# Tuning a minibinder for a Shewanella Rap1a immunity protein

The target was a Rap1a immunity protein domain-containing protein from Shewanella.

Target sequence: MKSVYRSFALLALPLLLICNNAKAEVDMGTYLNLCRASQDVCKLMFFSTVDGIKWGVLTNENYRGETDIKTQQHFFCWDELSKKSQSALFDEFFNSLNVNDFSSGTGAQLPLAYAVTASLKAKYPSCKK

Starting binder, 63 residues: SKKREKLKETIKKLIKELTDMLENADELGLDPDEIESIQKQIAVLEAMLAALNNGAISVPEDF

A model of the two together, with the target as the first chain:
Amino acid sequence: MKSVYRSFALLALPLLLICNNAKAEVDMGTYLNLCRASQDVCKLMFFSTVDGIKWGVLTNENYRGETDIKTQQHFFCWDELSKKSQSALFDEFFNSLNVNDFSSGTGAQLPLAYAVTASLKAKYPSCKK
Amino acid sequence: SKKREKLKETIKKLIKELTDMLENADELGLDPDEIESIQKQIAVLEAMLAALNNGAISVPEDF
Repeated sequence: MKSVYRSFALLALPLLLICNNAKAEVDMGTYLNLCRASQDVCKLMFFSTVDGIKWGVLTNENYRGETDIKTQQHFFCWDELSKKSQSALFDEFFNSLNVNDFSSGTGAQLPLAYAVTASLKAKYPSCKK
Repeated sequence: SKKREKLKETIKKLIKELTDMLENADELGLDPDEIESIQKQIAVLEAMLAALNNGAISVPEDF
């Protein structure tokens, strides 16, 4: 039964796999084409990707024994990241994105979830010492 | 919600437009890379529509 595996499979998943398991793999080339076609679709895909990344990271922190939000800061600084609305994160992603690098060639084949994770990691690195 | 239903209608419209482009690929002069790009877009849009229908995706309030 597939639904049983979905309920249980979140216990040990890597961050990127958790972000992609419920959705078709989306590369940056396809994502950017959809962004040109509809900003609403563009934003929805981004918000859903960020939600998956956040839960993947929090799940991994729980497996490390970190169950308090104040201690779950090994990958992202949640103190700073949690202050940002999804729309603010969307704007930050596109402000830092060199669109030409991802519109064709090997850059267009990069998974959306990886690009978003890398962008968030660069802006909200660990604040755990 | 109204935003969720609007998004579904937008997605359905895009799927139709892209499918029509594929049906007219020869008349439009689409090369193989353009056809593949359109096929990938349709696949993603179909997955999003299914996720919206099943409640697997939430539409944020600040959307």

Every structure and binding effect described here is a computational prediction, not a measurement.

## Trial 1: Gln41Ile + Phe63Leu

The Gln41Ile + Phe63Leu variant was predicted to bind far more loosely than the template, meaning the best design so far, here the starting binder. In the binder's second helix, Gln41 had rested against target Asn33 and Leu34, whereas isoleucine reached only Asn33. At the binder's tail, leucine kept Phe63's contacts with target Asp40, Lys43 and Phe47 but missed Leu44. Binder Ser37 also lost its hydrogen bond to target Asn33, and binder Leu45 its contact with target Val41. Neither substitution could be blamed individually.

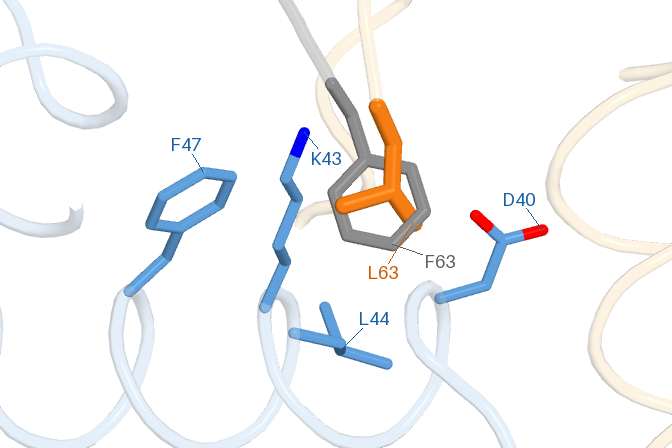
Phe63Leu beside target Asp40, Lys43, Leu44 and Phe47, with the old side chain gray, the new one orange and target residues blue. The close-ups each come from a single predicted structure, whose polar contacts are dashed; some don't hold up in repeat predictions, and the text doesn't count them.

## Trial 2: Ala47Val + Pro60Ala + Phe63Pro

When Ala47Val + Pro60Ala + Phe63Pro was introduced into the template, predicted binding was greatly weakened. The variant could not be placed reliably on the target. Binder Ala47, in the second helix, had made no lasting contact, but Pro60 and Phe63 in the tail loop had both leaned on target Phe47. Shrinking them and relocating a rigid proline may have disrupted that fit.

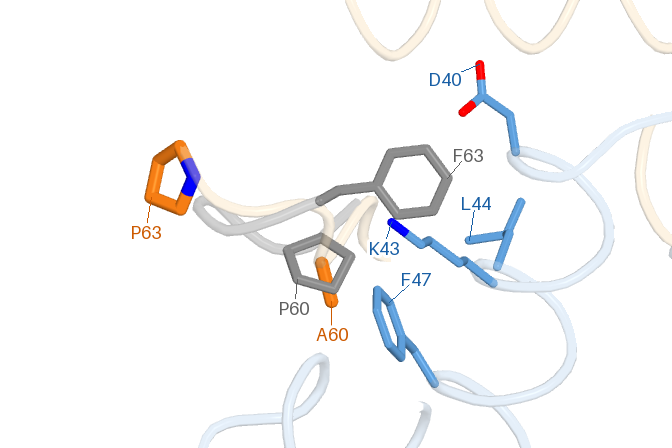
Phe63Pro and Pro60Ala, laid onto the earlier pose, with target Asp40, Lys43, Leu44 and Phe47.

## Trial 3: Phe63Arg

In the presence of Phe63Arg, modelled binding appeared sharply diminished. The binder's phenylalanine had lain across target Asp40, Lys43, Leu44 and Phe47, while arginine held no stable contact. Despite the nearby aspartate, this patch seemed to favor a hydrophobic partner, and target Lys43 may also have repelled the added positive charge.

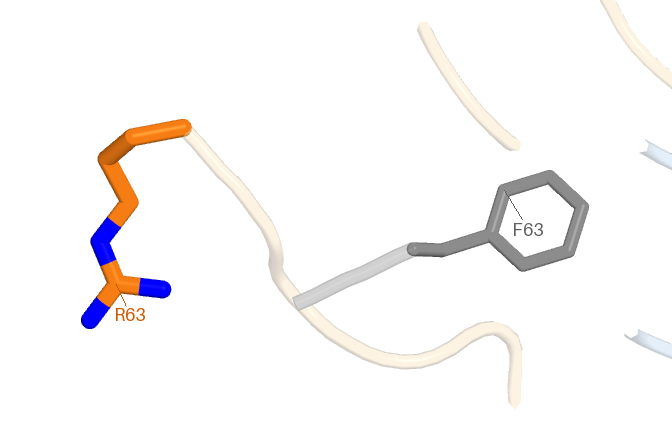
Phe63Arg, with the old binder laid onto the new pose and no target residue near enough to draw.

## Trial 4: Thr10Leu + Ser37Thr

Put simply, Thr10Leu + Ser37Thr was predicted to make the binder stick much less tightly. Its position on the target became uncertain. Thr10, in the binder's first helix, had only grazed target Ser38, and Ser37, in the second, had hydrogen-bonded to target Asn33. Threonine keeps a hydroxyl but adds a branch, and leucine adds bulk, so either might have crowded the interface.

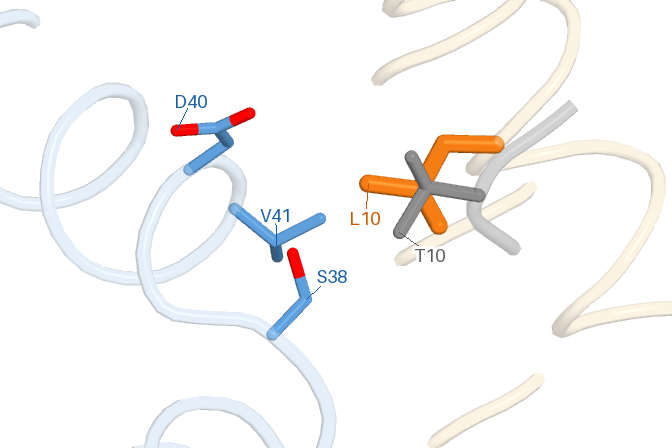
Thr10Leu with target Ser38, Asp40 and Val41.

## Trial 5: Asp62Tyr

Predicted binding after Asp62Tyr was much weaker. In the binder's tail, Asp62 had formed a backbone hydrogen bond with target Ser87, whereas tyrosine settled against target Phe47 and Gln86. The large ring may have pulled the tail into a poorer arrangement. Gaining an aromatic contact evidently did not guarantee a better design.

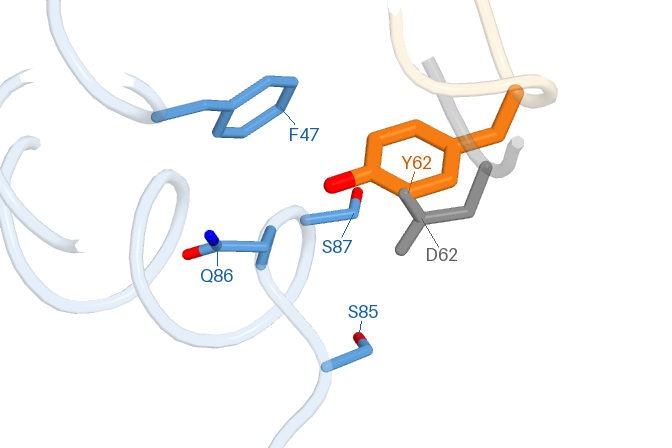
Asp62Tyr with target Phe47, Ser85, Gln86 and Ser87.

## Trial 6: Lys6Leu

The Lys6Leu variant seemed, in prediction, to bind about as strongly as the template. Neither side chain at this position in the binder's first helix engaged the target consistently, which probably explained why exchanging a charge for a hydrophobic group mattered so little. The template kept Lys6.

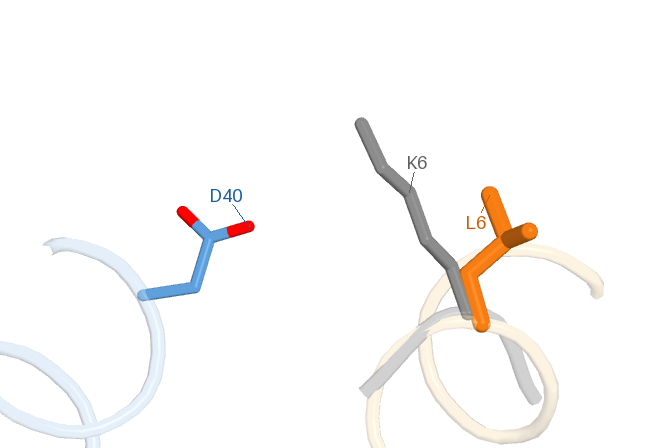
Lys6Leu with target Asp40.

## Trial 7: Gln41Arg

Gln41Arg gave a binder predicted to be far looser than the template. No dependable binding arrangement emerged. Binder Gln41 had met both polar Asn33 and nonpolar Leu34 on the target, a mixed surface suited to a neutral amide on a short hydrocarbon stem. Arginine was plausibly too long or too highly charged for it.

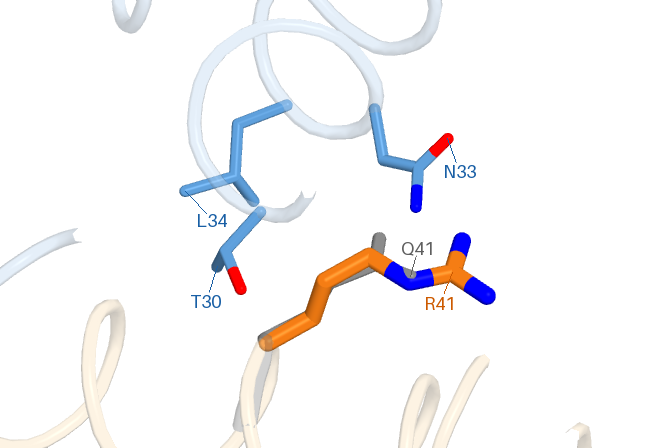
Gln41Arg with target Thr30, Asn33 and Leu34.

## Trial 8: Leu14Asn + Ile57Met

Introducing Leu14Asn + Ile57Met greatly weakened computed binding. The models offered no trustworthy placement. Leu14, in the binder's first helix, had brushed target Ala37, Ser38 and Val41, and Ile57, in its tail loop, had pressed against target Leu44. Asparagine is polar and a poor helix former, and methionine is more flexible than isoleucine, so either could have loosened the hydrophobic face.

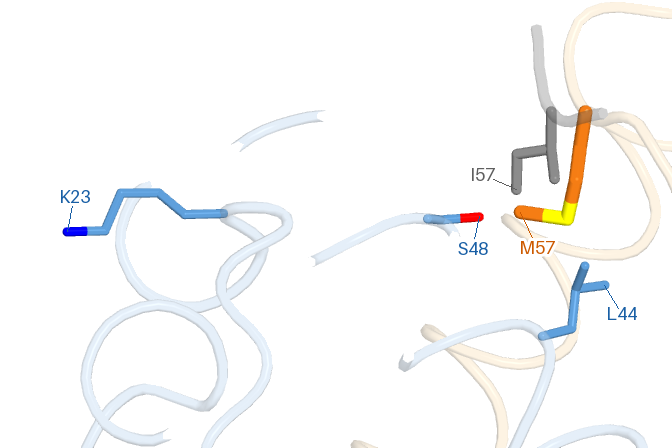
Ile57Met with target Lys23, Leu44 and Ser48.

## Trial 9: Ser58Ala

With Ser58Ala present, predicted binding appeared unaffected. Serine and alanine both skimmed target Leu44 from the binder's tail loop, suggesting that the hydroxyl contributed little. The substitution was not carried forward.

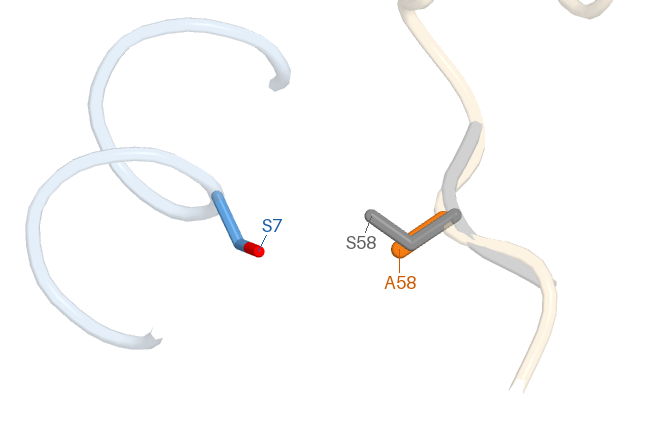
Ser58Ala, with the old binder laid onto the new pose and target Ser7 drawn.

## Trial 10: Lys3Arg + Thr10Val + Lys40Arg

Lys3Arg + Thr10Val + Lys40Arg was predicted to make the binder hold the target far less tightly. The contacts did not explain this. Binder position 3 had no persistent partner before or after, Val10 added a light touch on target Val41 to that on Ser38, and Arg40 preserved Lys40's salt bridge from the second helix to target Asp27. Binder Asp62 even gained a hydrogen bond to target Ser87.

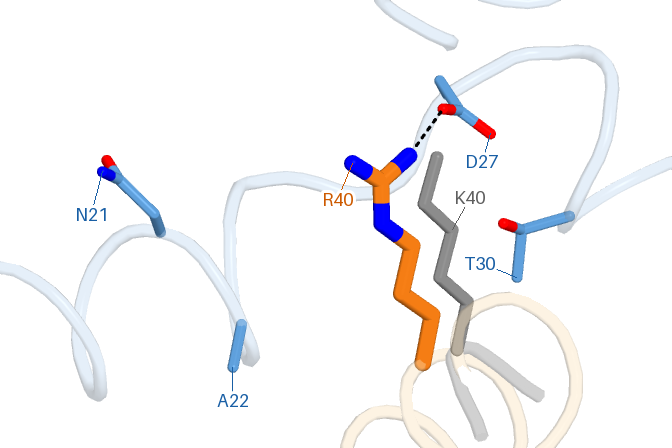
Lys40Arg with target Asn21, Ala22, Asp27 and Thr30.

## Trial 11: Val44Thr + Asp62Asn

Binding after Val44Thr + Asp62Asn was predicted to be stronger. In the binder's second helix, Val44 had sat against target Val26, Leu34 and Met45, and the similarly shaped threonine retained Leu34 and Met45. Asn62 gave up the backbone hydrogen bond to target Ser87, so that bond appeared dispensable. Binder Leu45 also lost target Val41, and binder Phe63 lost target Leu44.

These losses did not account for the gain. Removing a negative charge from the tail might have helped, but neither substitution was tested alone. Both entered the template.

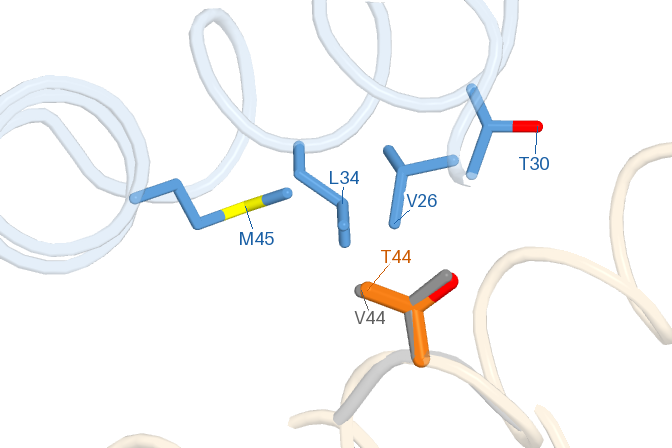
Val44Thr with target Val26, Thr30, Leu34 and Met45.

## Trial 12: Met48Leu

The Met48Leu variant seemed, by prediction, to bind more strongly than the template. From the binder's second helix, methionine had reached target Val41, Leu44 and Met45, while leucine made firm contact only with Met45. Leucine is still hydrophobic but has less freedom to lose on binding, which may have outweighed its shorter reach. The substitution joined the template.

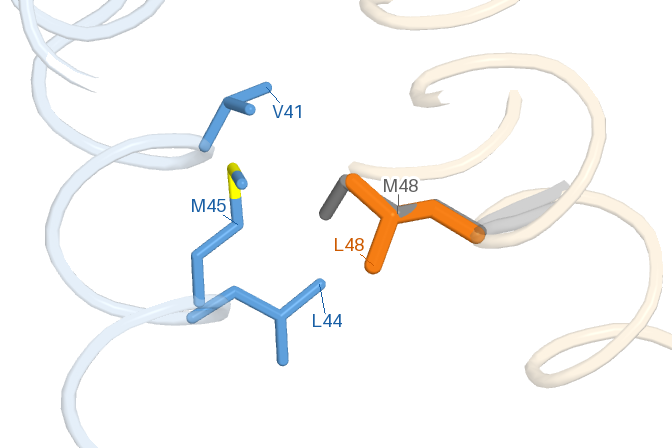
Met48Leu with target Val41, Leu44 and Met45.

## Trial 13: Ile11Asn + Val59His + Phe63Met

The Ile11Asn + Val59His + Phe63Met binder was computed to be far looser than the template. Where it would sit was unclear. Ile11, in the binder's first helix, had lightly touched target Val41, and Val59, in the tail, had done the same with target Leu44. Both became more polar, while a flexible chain replaced the ring lying near target Phe47. The combination may have eroded the hydrophobic surface, though no single cause was isolated.

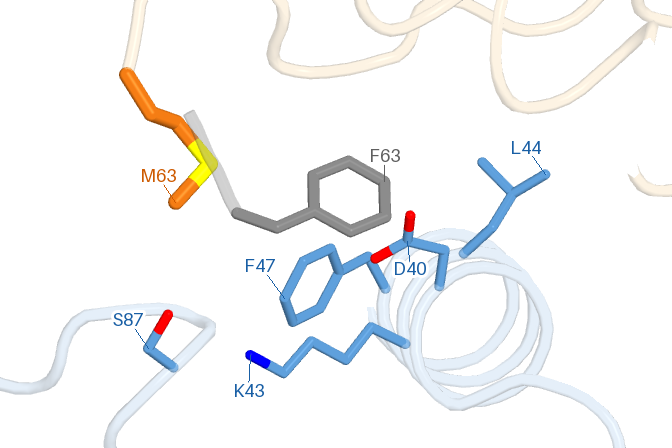
Phe63Met, laid onto the earlier pose, with target Asp40, Lys43, Leu44, Phe47 and Ser87.

## Trial 14: Leu7Val + Leu52Met + Phe63Leu

When Leu7Val + Leu52Met + Phe63Leu was introduced into the template, predicted binding improved. In the binder's first helix, the shorter Val7 only grazed target Asp40 and Leu44, which Leu7 had contacted firmly. Met52, in the second helix, maintained contact with target Leu44. Leu63 covered the same patch as phenylalanine, target Asp40, Lys43, Leu44 and Phe47, and binder Val59 now nestled against Leu44 too.

Together these substitutions may have improved the fit around target Leu44, and all were kept. Phe63Leu had also featured in trial 1, so its effect either depended on its surroundings or had been outweighed there by Gln41Ile.

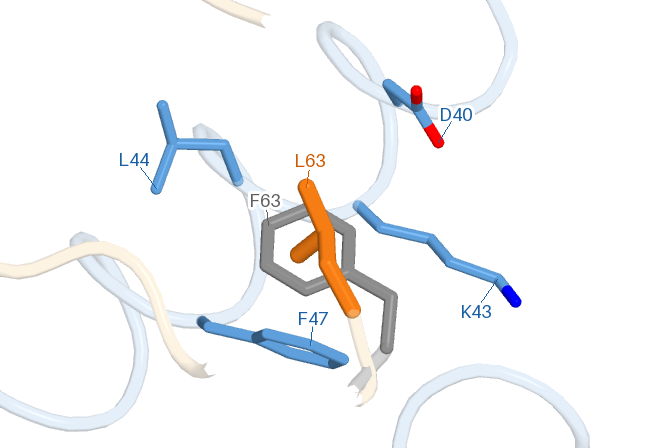
Phe63Leu with target Asp40, Lys43, Leu44 and Phe47.

## Trial 15: Thr10Asp + Leu45Ser

In the presence of Thr10Asp + Leu45Ser, computed binding appeared greatly diminished. Binder Thr10 had skimmed target Ser38 and Val41, whereas aspartate placed a negative charge close to target Asp40. In the binder's second helix, Leu45 had rested on target Leu34, which serine scarcely reached. Repulsion and lost hydrophobic contact were both plausible causes.

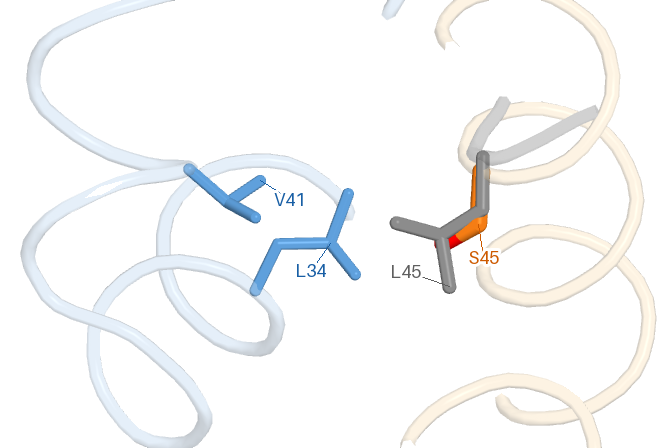
Leu45Ser with target Leu34 and Val41.

## Trial 16: Gln41Lys

Put simply, Gln41Lys was expected to make the binder stick much less tightly. As with arginine, the variant had no reliable position on the target. A long, positive side chain again seemed a poor replacement for the binder's glutamine against target Asn33 and Leu34, neither of which offers a compensating charge.

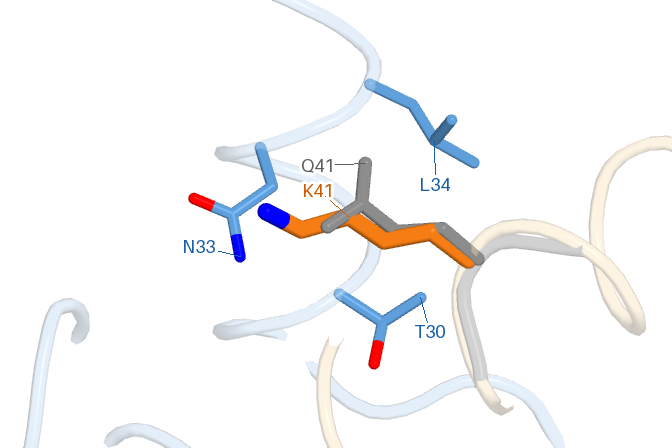
Gln41Lys, laid onto the earlier pose, with target Thr30, Asn33 and Leu34.

## Trial 17: Lys3Gly

Modelled binding after Lys3Gly was weaker. Although binder Lys3 had lacked a stable partner in the starting design, it formed a salt bridge with target Asp40 in this template. Glycine removed that interaction and may also have frayed the start of the first helix. The template kept its lysine.

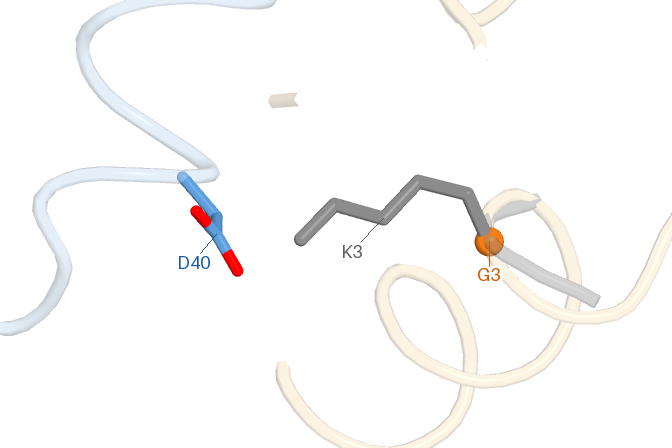
Lys3Gly with target Asp40.

## The final design

The best design came from trial 14 and carried Leu7Val + Val44Thr + Met48Leu + Leu52Met + Asp62Asn + Phe63Leu. It was predicted to bind far better than the starting binder, with a confidently modelled interface.

Final sequence: SKKREKVKETIKKLIKELTDMLENADELGLDPDEIESIQKQIATLEALLAAMNNGAISVPENL

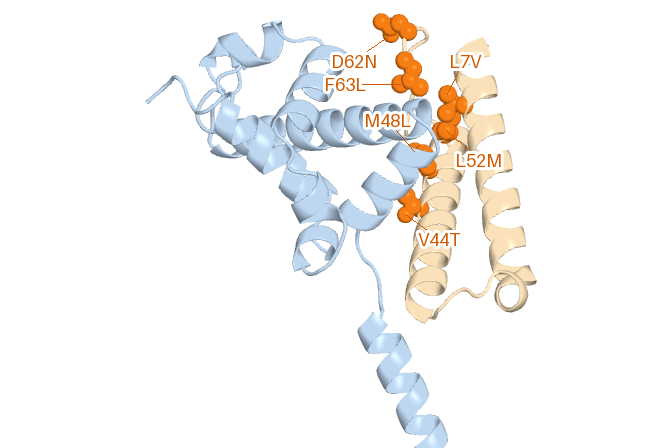
The final complex, with the target pale blue, the binder pale orange and side chains that differ from the start shown as orange spheres.

## What this target wants from a binder

The predictions favored hydrophobic coverage of target Leu34, Leu44, Met45 and Phe47. In the final design, binder Leu48, Met52, Ile57, Val59 and Leu63 surrounded target Leu44, with Pro60 and Leu63 against Phe47. Binder Thr44 met target Val26, Leu34 and Met45, binder Leu45 met Leu34, and binder Leu14 met Ala37. Leucine was preferred to methionine at position 48, the only gain traced to a single substitution. Position 44 suited a small branched residue, and position 63 accommodated leucine or phenylalanine.

Around this surface, the favored design placed polar partners: binder Lys3 for target Asp40, binder Lys40 for target Asp27, binder Ser37 for target Asn33, and the neutral binder Gln41 across target Asn33 and Leu34. Binder positions 6 and 58 tolerated the substitutions tried.

The predictions argued most directly against arginine or lysine at binder position 41, arginine at 63, tyrosine at 62 and glycine at 3. Less certainly, because they came in combinations, they disfavored a negative charge at position 10 and polar replacements at 11, 14, 45 and 59. Overall, they favored modest adjustments of shape that preserved the hydrophobic face and its flanking salt bridges.